Substitutions in a nanobody designed against a DUF190 domain-containing protein

The target is a DUF190 domain-containing protein from Oscillospiraceae.

Target sequence: MDRQLIQYTIFVGLADRKTGFQKYSIEKYLSILKNVCGSYHVPFSFHSISGGYFHKDGRYIEENTLSLMLVDIPEKTVIEIAKDLCAFFNQESVMVTSSPTNIIFVNEHIE

Starting nanobody, numbered sequentially along the chain: QVQLQESGGGLVQPGGSLRLSCAASGSILEINGSGWYRQTPGNQRELVATISSYDRIRYADSLKGRFTISRENAENTVYLQMNSLKPEDTAIYYCKYMILNASDRFHNYWGQGTQVTVSS

Co-folded model of the target and the binder:
């Protein structure tokens, strides 16, 4: 019987949206993210995302964001990781999304 | 080349208090955060408290305000004040630092661990 799992994604911005300041390189922020995940002993995936939006005064703002994917991790642990990222990246909040997912594992020995 | 010096553990009766300290020295360009974790036999390390370089503080929910984390920037030292100690607080307490050294990356550095024992 298939077990439905939850994919969690945490999006953490790297810069203050008001000023656009990004203190570190993406590589340094990645090292912080890896250290946080390592403290919880969870497997994870990530990628960096660049985006843009218009400030209410009309200025175009570019922002780098790290996207952290966690599958089959207890929600309590996901929230603790999100709280750490919020604190260490100095963000007011981080976005956490959740989606039901189905997983199959395929290897070369299956007919 | 980072050294952590932990102190302040020991034996205490229920209801007592202890103050842990952890000083970081060596090749330190920047500290992004520090904190305290604890571990009992047969279990994984668990968060006790963290403080970021932005002074953002987190505590484990289960501690119910009994523990206070603070830091002293001039000495690169983090403290954990533990009050109203209970037998279930018995554990090895580890400090952790997230430190930028010459490698252009932050690394986690862990202390050797300090035993805290709460028993009558």
């Amino acid at each position: 019987m298939d077990r439905q799992l939850i994919q969690y994604t945490i999006f953490v911005g790297l810069a203050d949206r008001k000023t656009g300041f990004q203190k570190y390189s993406i590589e340094k922020y990645l090292s912080i993210l890896k250290n946080v995940c390592g403290s919880y002993h969870v497997p994870f995936s990530f990628h960096s995302i660049s985006g843009g939006y218009f400030h209410k005064d009309g200025r175009y703002i570019e922002e780098n964001t790290l996207s952290l994917m966690l599958v089959d991790i207890p929600e309590k642990t996901v929230i603790e990781i999100a709280k750490d990222l919020c604190a260490f990246f100095n963000q007011e909040s981080v976005m956490v999304t959740s989606s039901p997912t189905n997983i199959i594992f395929v290897n070369e020995h299956i007919e | 080349q980072v050294q952590l010096q932990e102190s302040g553990g020991g034996l205490v009766q229920p209801g007592g208090s202890l103050r842990l300290s952890c000083a970081a020295s060596g090749s330190i360009l920047e500290i992004n955060g520090s904190g305290w974790y604890r571990q009992t036999p047969g279990n994984q390390r668990e968060l006790v408290a963290t403080i970021s370089s932005y002074d953002r503080i987190r505590y484990a929910d289960s501690l119910k305000g009994r523990f206070t984390i603070s830091r002293e920037n001039a000495e690169n030292t983090v403290y954990l004040q533990m009050n109203s100690l209970k037998p279930e607080d018995t554990a090895i307490y580890y400090c952790k630092y997230m430190i930028l050294n010459a490698s252009d990356r932050f690394h986690n550095y862990w202390g050797q661990g300090t035993q805290v024992t709460v028993s009558s």

All structures and binding effects here were computed, and would need experiments to confirm them.

The first candidate, S52E/R56G, was predicted to be strongly affinity-reducing. In the nanobody's CDR2, Ser52 had hydrogen-bonded to the backbone of target Ala87 and rested against Phe88, while Arg56 reached target Ala87, Asn90 and Gln91. The variant could not be placed reliably. A carboxylate may suit that nonpolar patch poorly, and glycine may loosen the loop, but the two effects were not separated.

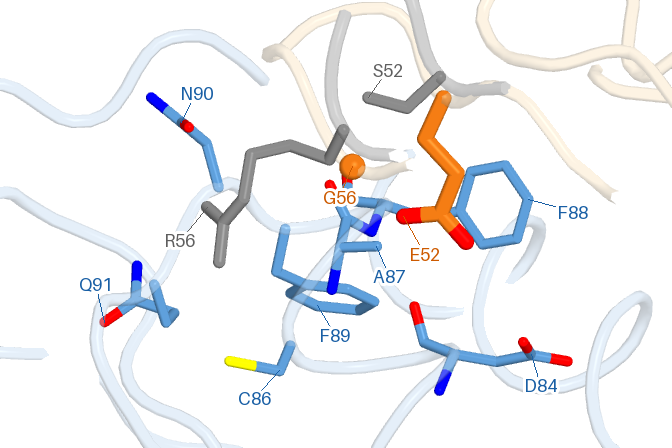
S52E/R56G overlaid on the parent pose near target Ala87, Phe88, Asn90 and Gln91, with old side chains gray, new ones orange and target residues blue. These views use one predicted model apiece and draw its polar contacts as dashes; only those that persist from model to model count as bonds in the text.

Predicted binding with D104G held about level. Asp104 in CDR3 had formed a salt bridge with target Lys28, which glycine hardly reached, and the nanobody's Asn32 also lost contact with target Ile32. The bridge apparently added little, as is common for exposed ion pairs. The starting design remained the parent sequence.

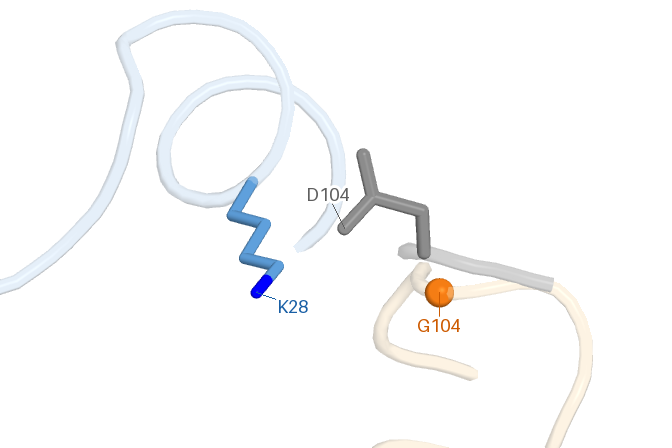
D104G beside target Lys28.

The modeled complex suggested that L100Y/F106Y greatly loosened binding. In CDR3, Leu100 had leaned on target Lys28, while Phe106 lay against target Tyr24, Lys28 and Ile32 and hydrogen-bonded through its backbone to Ser31 and Asn35. No convincing pose emerged. An added hydroxyl at 106 or a bulkier ring at 100 could have crowded this site.

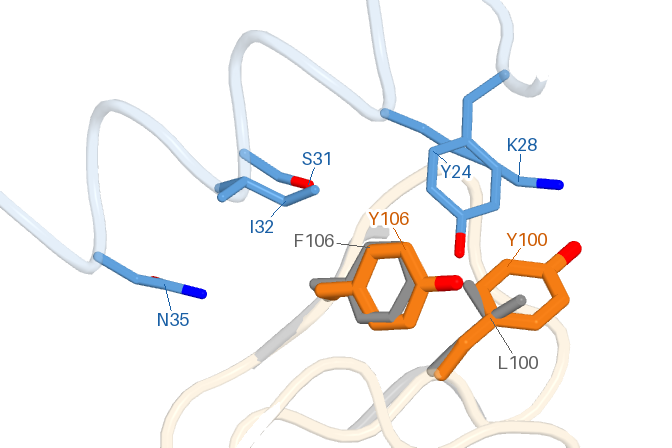
L100Y/F106Y overlaid on the parent pose near target Tyr24, Lys28, Ser31, Ile32 and Asn35.

The S52G/L100I variant probably bound far less strongly, and it too had no dependable pose. Glycine removed the side chain facing target Ala87 and Phe88, and isoleucine moved a branch closer to the backbone in the residue beside target Lys28. Either could have been responsible.

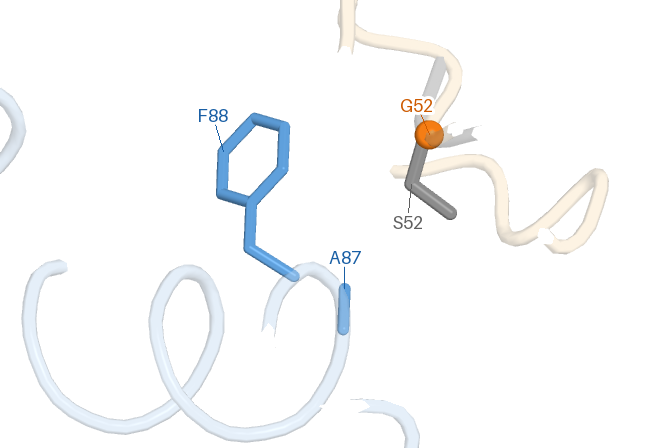
S52G beside target Ala87 and Phe88.

N32L was predicted to be affinity-enhancing. Asn32 in CDR1 had touched only target Ile32, whereas leucine spanned both Ile32 and Phe88. These nonpolar side chains come from two target helices, and leucine plausibly covered them better than a polar amide could. The nanobody's Arg56 also gained a hydrogen bond to the backbone of target Cys86. This candidate became the parent sequence.

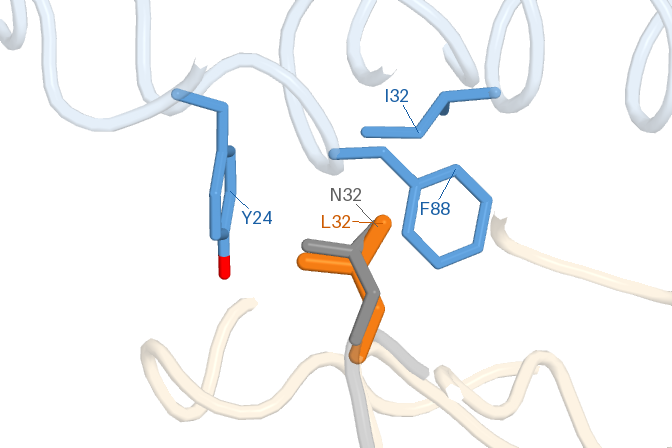
N32L among target Tyr24, Ile32 and Phe88.

With L29I/H107N, predicted binding was essentially unchanged. Position 29 in CDR1 made no lasting target contact as either residue, and position 107 in CDR3 only grazed target Asn35 before and after. Both seemed peripheral, and neither substitution was kept.

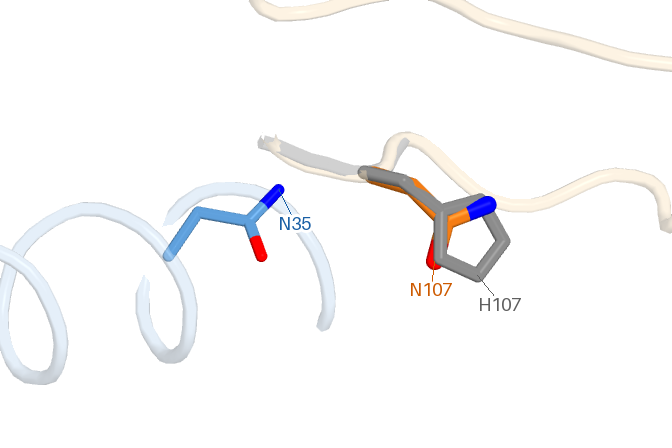
H107N beside target Asn35.

Modeling indicated that L32W/R58W weakened binding severely, leaving no trustworthy pose. Tryptophan may have been too large for the space Leu32 filled against target Ile32 and Phe88. In CDR2, losing Arg58 also removed the charge that paired with target Glu80 and Asp84, so size and charge were both plausible causes.

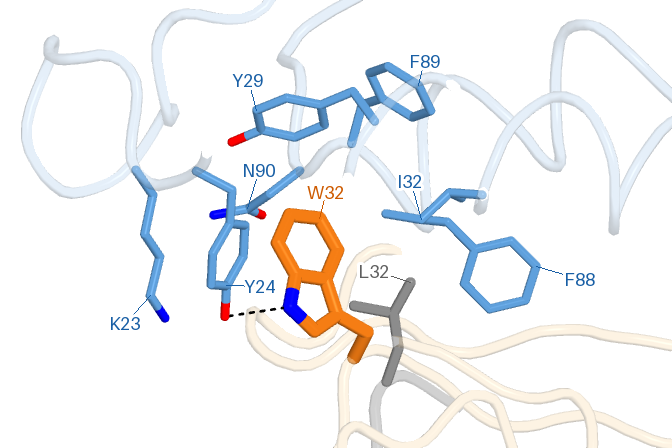
L32W amid target Tyr24, Ile32, Phe88 and their neighbors.

The R105L/N108E variant was expected to bind more strongly. In CDR3, Arg105 had only brushed target Ser31, but leucine settled along the helix against Glu27, Lys28 and Ser31, presumably using the aliphatic stems of the charged residues. Glu108, like the asparagine before it, contacted target Asn35 and hydrogen-bonded to Ser39. Elsewhere, the nanobody's Ser52 drew away from target Phe88. The new contacts pointed toward Leu105, although it was not tested alone. Both substitutions entered the parent sequence.

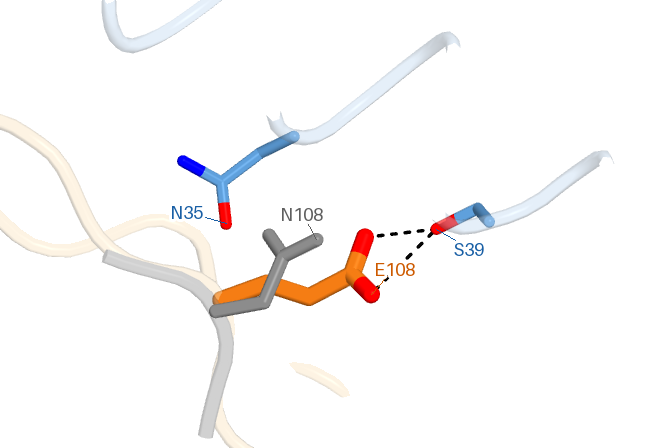
N108E beside target Asn35 and Ser39.

M98L was computed to be affinity-reducing. Met98 in CDR3 had touched target Asn35 and Phe88, and leucine kept only Asn35. The nanobody's Ser52 regained Phe88 and Lys96 hydrogen-bonded to target Ser39, while Arg56 lost some contact with target Asn90. Methionine's longer reach may have helped in this setting, and it was retained.

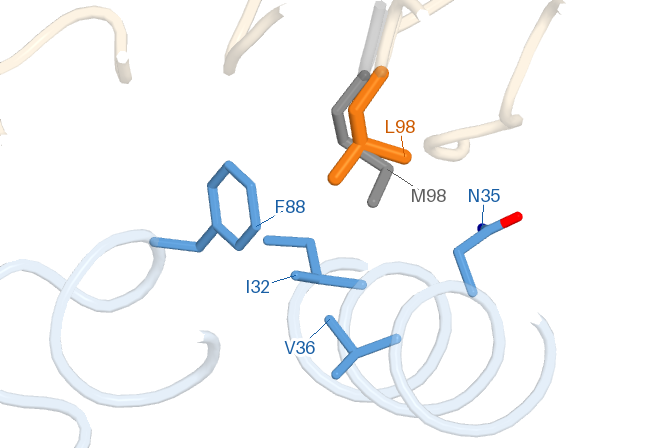
M98L among target Ile32, Asn35, Val36 and Phe88.

Predicted binding with E30G/G33V worsened sharply, and the nanobody could not be docked with confidence. Glu30 in CDR1 had formed a salt bridge with target Lys23 and both hydrogen-bonded to and lain against Tyr24. Glycine could offer none of this. Valine also added bulk where Gly33 had skimmed target Phe88, so it may have shared the blame.

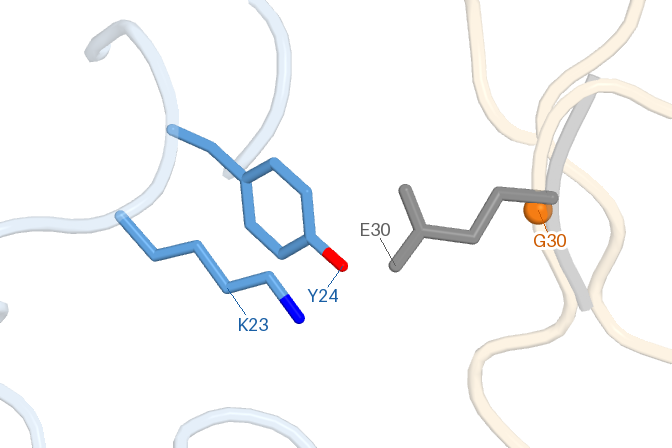
E30G overlaid on the parent pose beside target Lys23 and Tyr24.

In the modeled complex, L32M/Y54V loosened binding considerably. Methionine kept Leu32's contacts with target Ile32 and Phe88, but in CDR2 valine met target Ala87 rather than Asn90, the partner of Tyr54. The whole pose shifted, with the nanobody's Arg56 now pairing with target Glu80 and Glu30 no longer lying against target Tyr24. The tyrosine may have helped set the binding orientation.

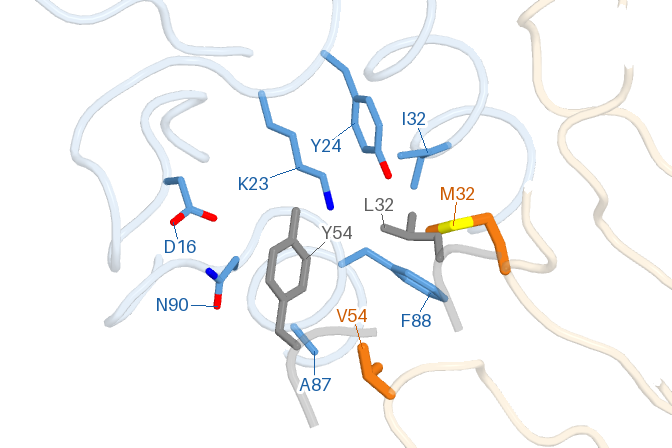
L32M/Y54V near target Tyr24, Ile32, Ala87, Phe88 and Asn90.

The Y54V/L105F variant probably bound much more weakly. Val54 scarcely reached target Asn90, and Phe105 kept target Glu27 and Ser31 but lost Lys28. A second large loss involving valine cast suspicion on position 54, though the rigid ring at 105 may also have followed the helix less well than leucine.

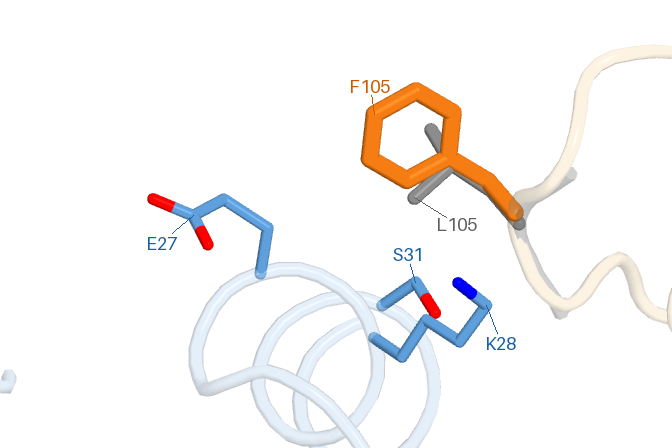
L105F beside target Glu27, Lys28 and Ser31.

L32I/Y54N was predicted to be markedly affinity-reducing. Ile32 of the nanobody still touched Ile32 of the target but no longer reached Phe88. Asn54 stayed against target Asn90, while the neighboring Arg56 lost contacts with target Cys86 and Asn90. Merely touching Asn90 was evidently not enough, and either the aromatic ring at 54 or leucine's shape at 32 may have been needed.

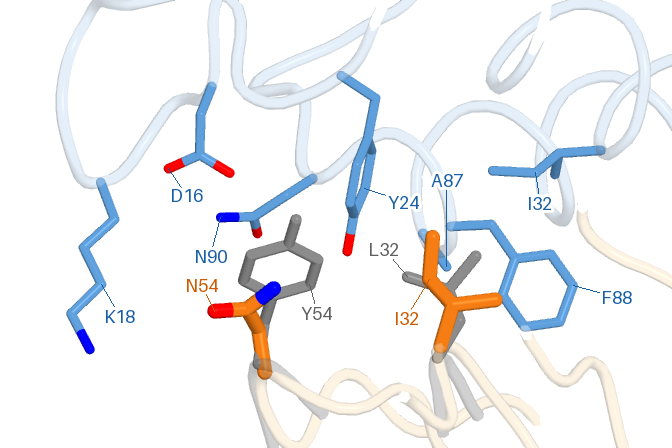
L32I/Y54N near target Tyr24, Ile32, Ala87, Phe88 and Asn90.

Computed binding with R56A/H107N stayed about the same. Arg56 had hydrogen-bonded to target Asn90 and the backbones of Cys86 and Gln91, whereas alanine made only glancing contact with Ala87. Position 107 remained marginal to target Asn35. Arg56 had also sat near target Arg17, so repulsion may have offset its hydrogen bonds. The parent sequence stood.

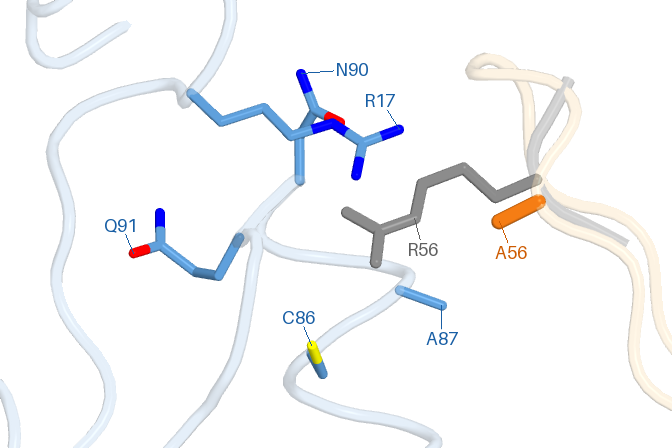
R56A near target Arg17, Cys86, Ala87, Asn90 and Gln91.

The model suggested that R56K/E108N left binding much as it was. Lys56 gave up arginine's hydrogen bonds, rested on target Ala87 and remained near Arg17. Asn108 kept the contacts with target Asn35 and Ser39, adding a hydrogen bond to the Asn35 backbone. Neither the arginine at 56 nor the charge at 108 appeared essential, and the parent sequence was kept.

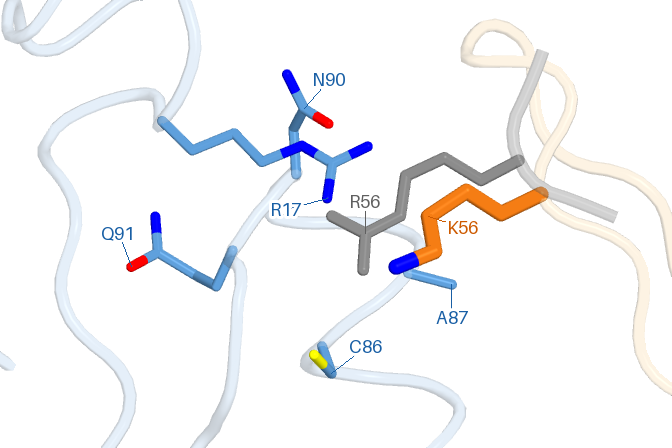
R56K near target Arg17, Cys86, Ala87, Asn90 and Gln91.

The R56S/M98L variant probably bound about as strongly as the parent sequence, which it did not replace. Ser56 touched only target Ala87, and Leu98 again lost target Phe88, while the nanobody's Arg58 gained a hydrogen bond to target Tyr40. Since M98L alone had been unfavorable, serine may have compensated, perhaps by removing the positive charge near target Arg17.

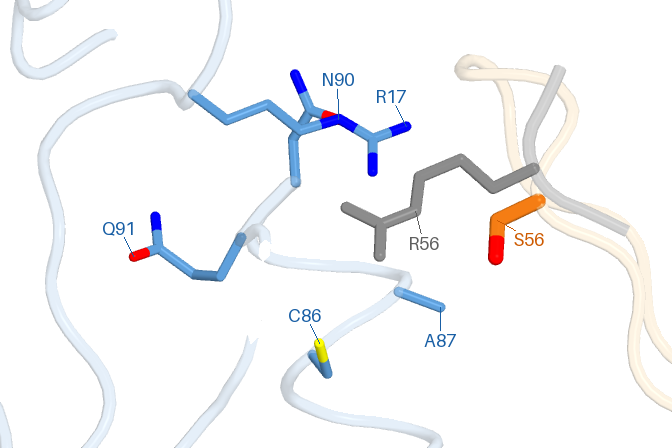
R56S near target Arg17, Cys86, Ala87, Asn90 and Gln91.

S52T/R56S was predicted to be affinity-enhancing. Ser52 by now hardly touched target Ala87, whereas threonine sat against both Ala87 and Phe88, plausibly through its extra methyl group. Ser56 shed arginine's hydrogen bonds and its proximity to target Arg17, only grazing Ala87. Better nonpolar contact and less repulsion could both have contributed. The pair was carried into the parent sequence.

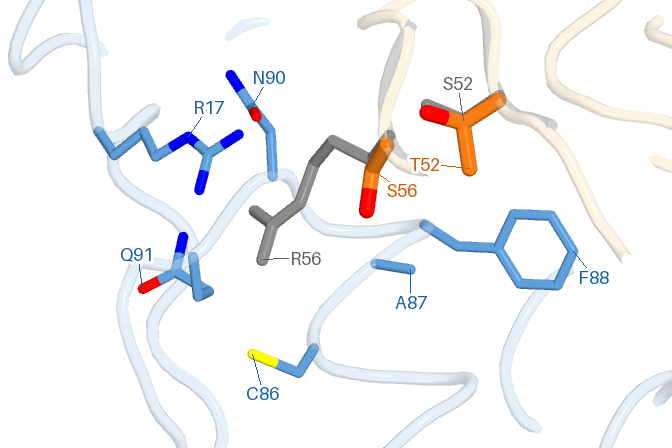
S52T/R56S near target Arg17, Cys86, Ala87, Phe88, Asn90 and Gln91.

Modeled binding with E30N fell steeply. Asparagine kept a hydrogen bond to target Tyr24 but no longer lay against it, and the salt bridge to Lys23 was gone. The nanobody's Leu105 also lost target Lys28. This single substitution suggested that glutamate's charge, its length or both mattered here, and Glu30 was retained.

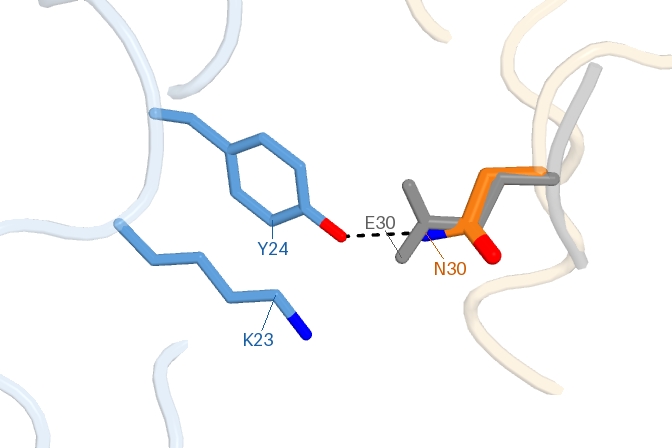
E30N beside target Lys23 and Tyr24.

The best design overall carried N32L/S52T/R56S/R105L/N108E. It was predicted to bind far better than the starting nanobody, with a confidently modeled interface.

Final sequence: QVQLQESGGGLVQPGGSLRLSCAASGSILEILGSGWYRQTPGNQRELVATITSYDSIRYADSLKGRFTISRENAENTVYLQMNSLKPEDTAIYYCKYMILNASDLFHEYWGQGTQVTVSS

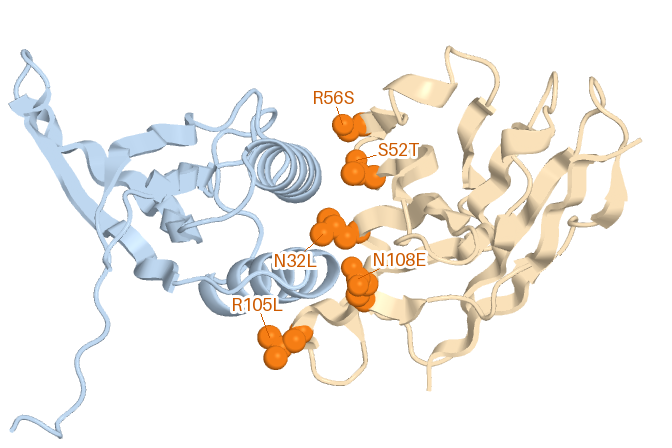
The final complex, with the target pale blue, the nanobody pale orange and side chains that differ from the start shown as orange spheres.

For this target, the predictions favor modestly sized side chains with nonpolar surface against the helices: nanobody Leu32 across target Ile32 and Phe88, Thr52 against Ala87 and Phe88, Met98 between Asn35 and Phe88, and Leu105 along Glu27, Lys28 and Ser31. They most clearly favor a long acidic side chain at 30, facing target Lys23 and Tyr24. They also support keeping Tyr54 by target Asn90, Arg58 by Glu80 and Asp84, and Leu100 and Phe106 around Lys28, although these were only ever changed alongside other substitutions.

Position 56 appeared to need no long, basic side chain, position 108 accepted an amide or an acid, and positions 29, 104 and 107 tolerated the changes tried. The predictions argue against shortening and neutralizing Glu30. Less certainly, because the evidence came from paired substitutions, they disfavor larger aromatics at 32, 58, 100, 105 or 106, glutamate or glycine at 52, and smaller residues at 54.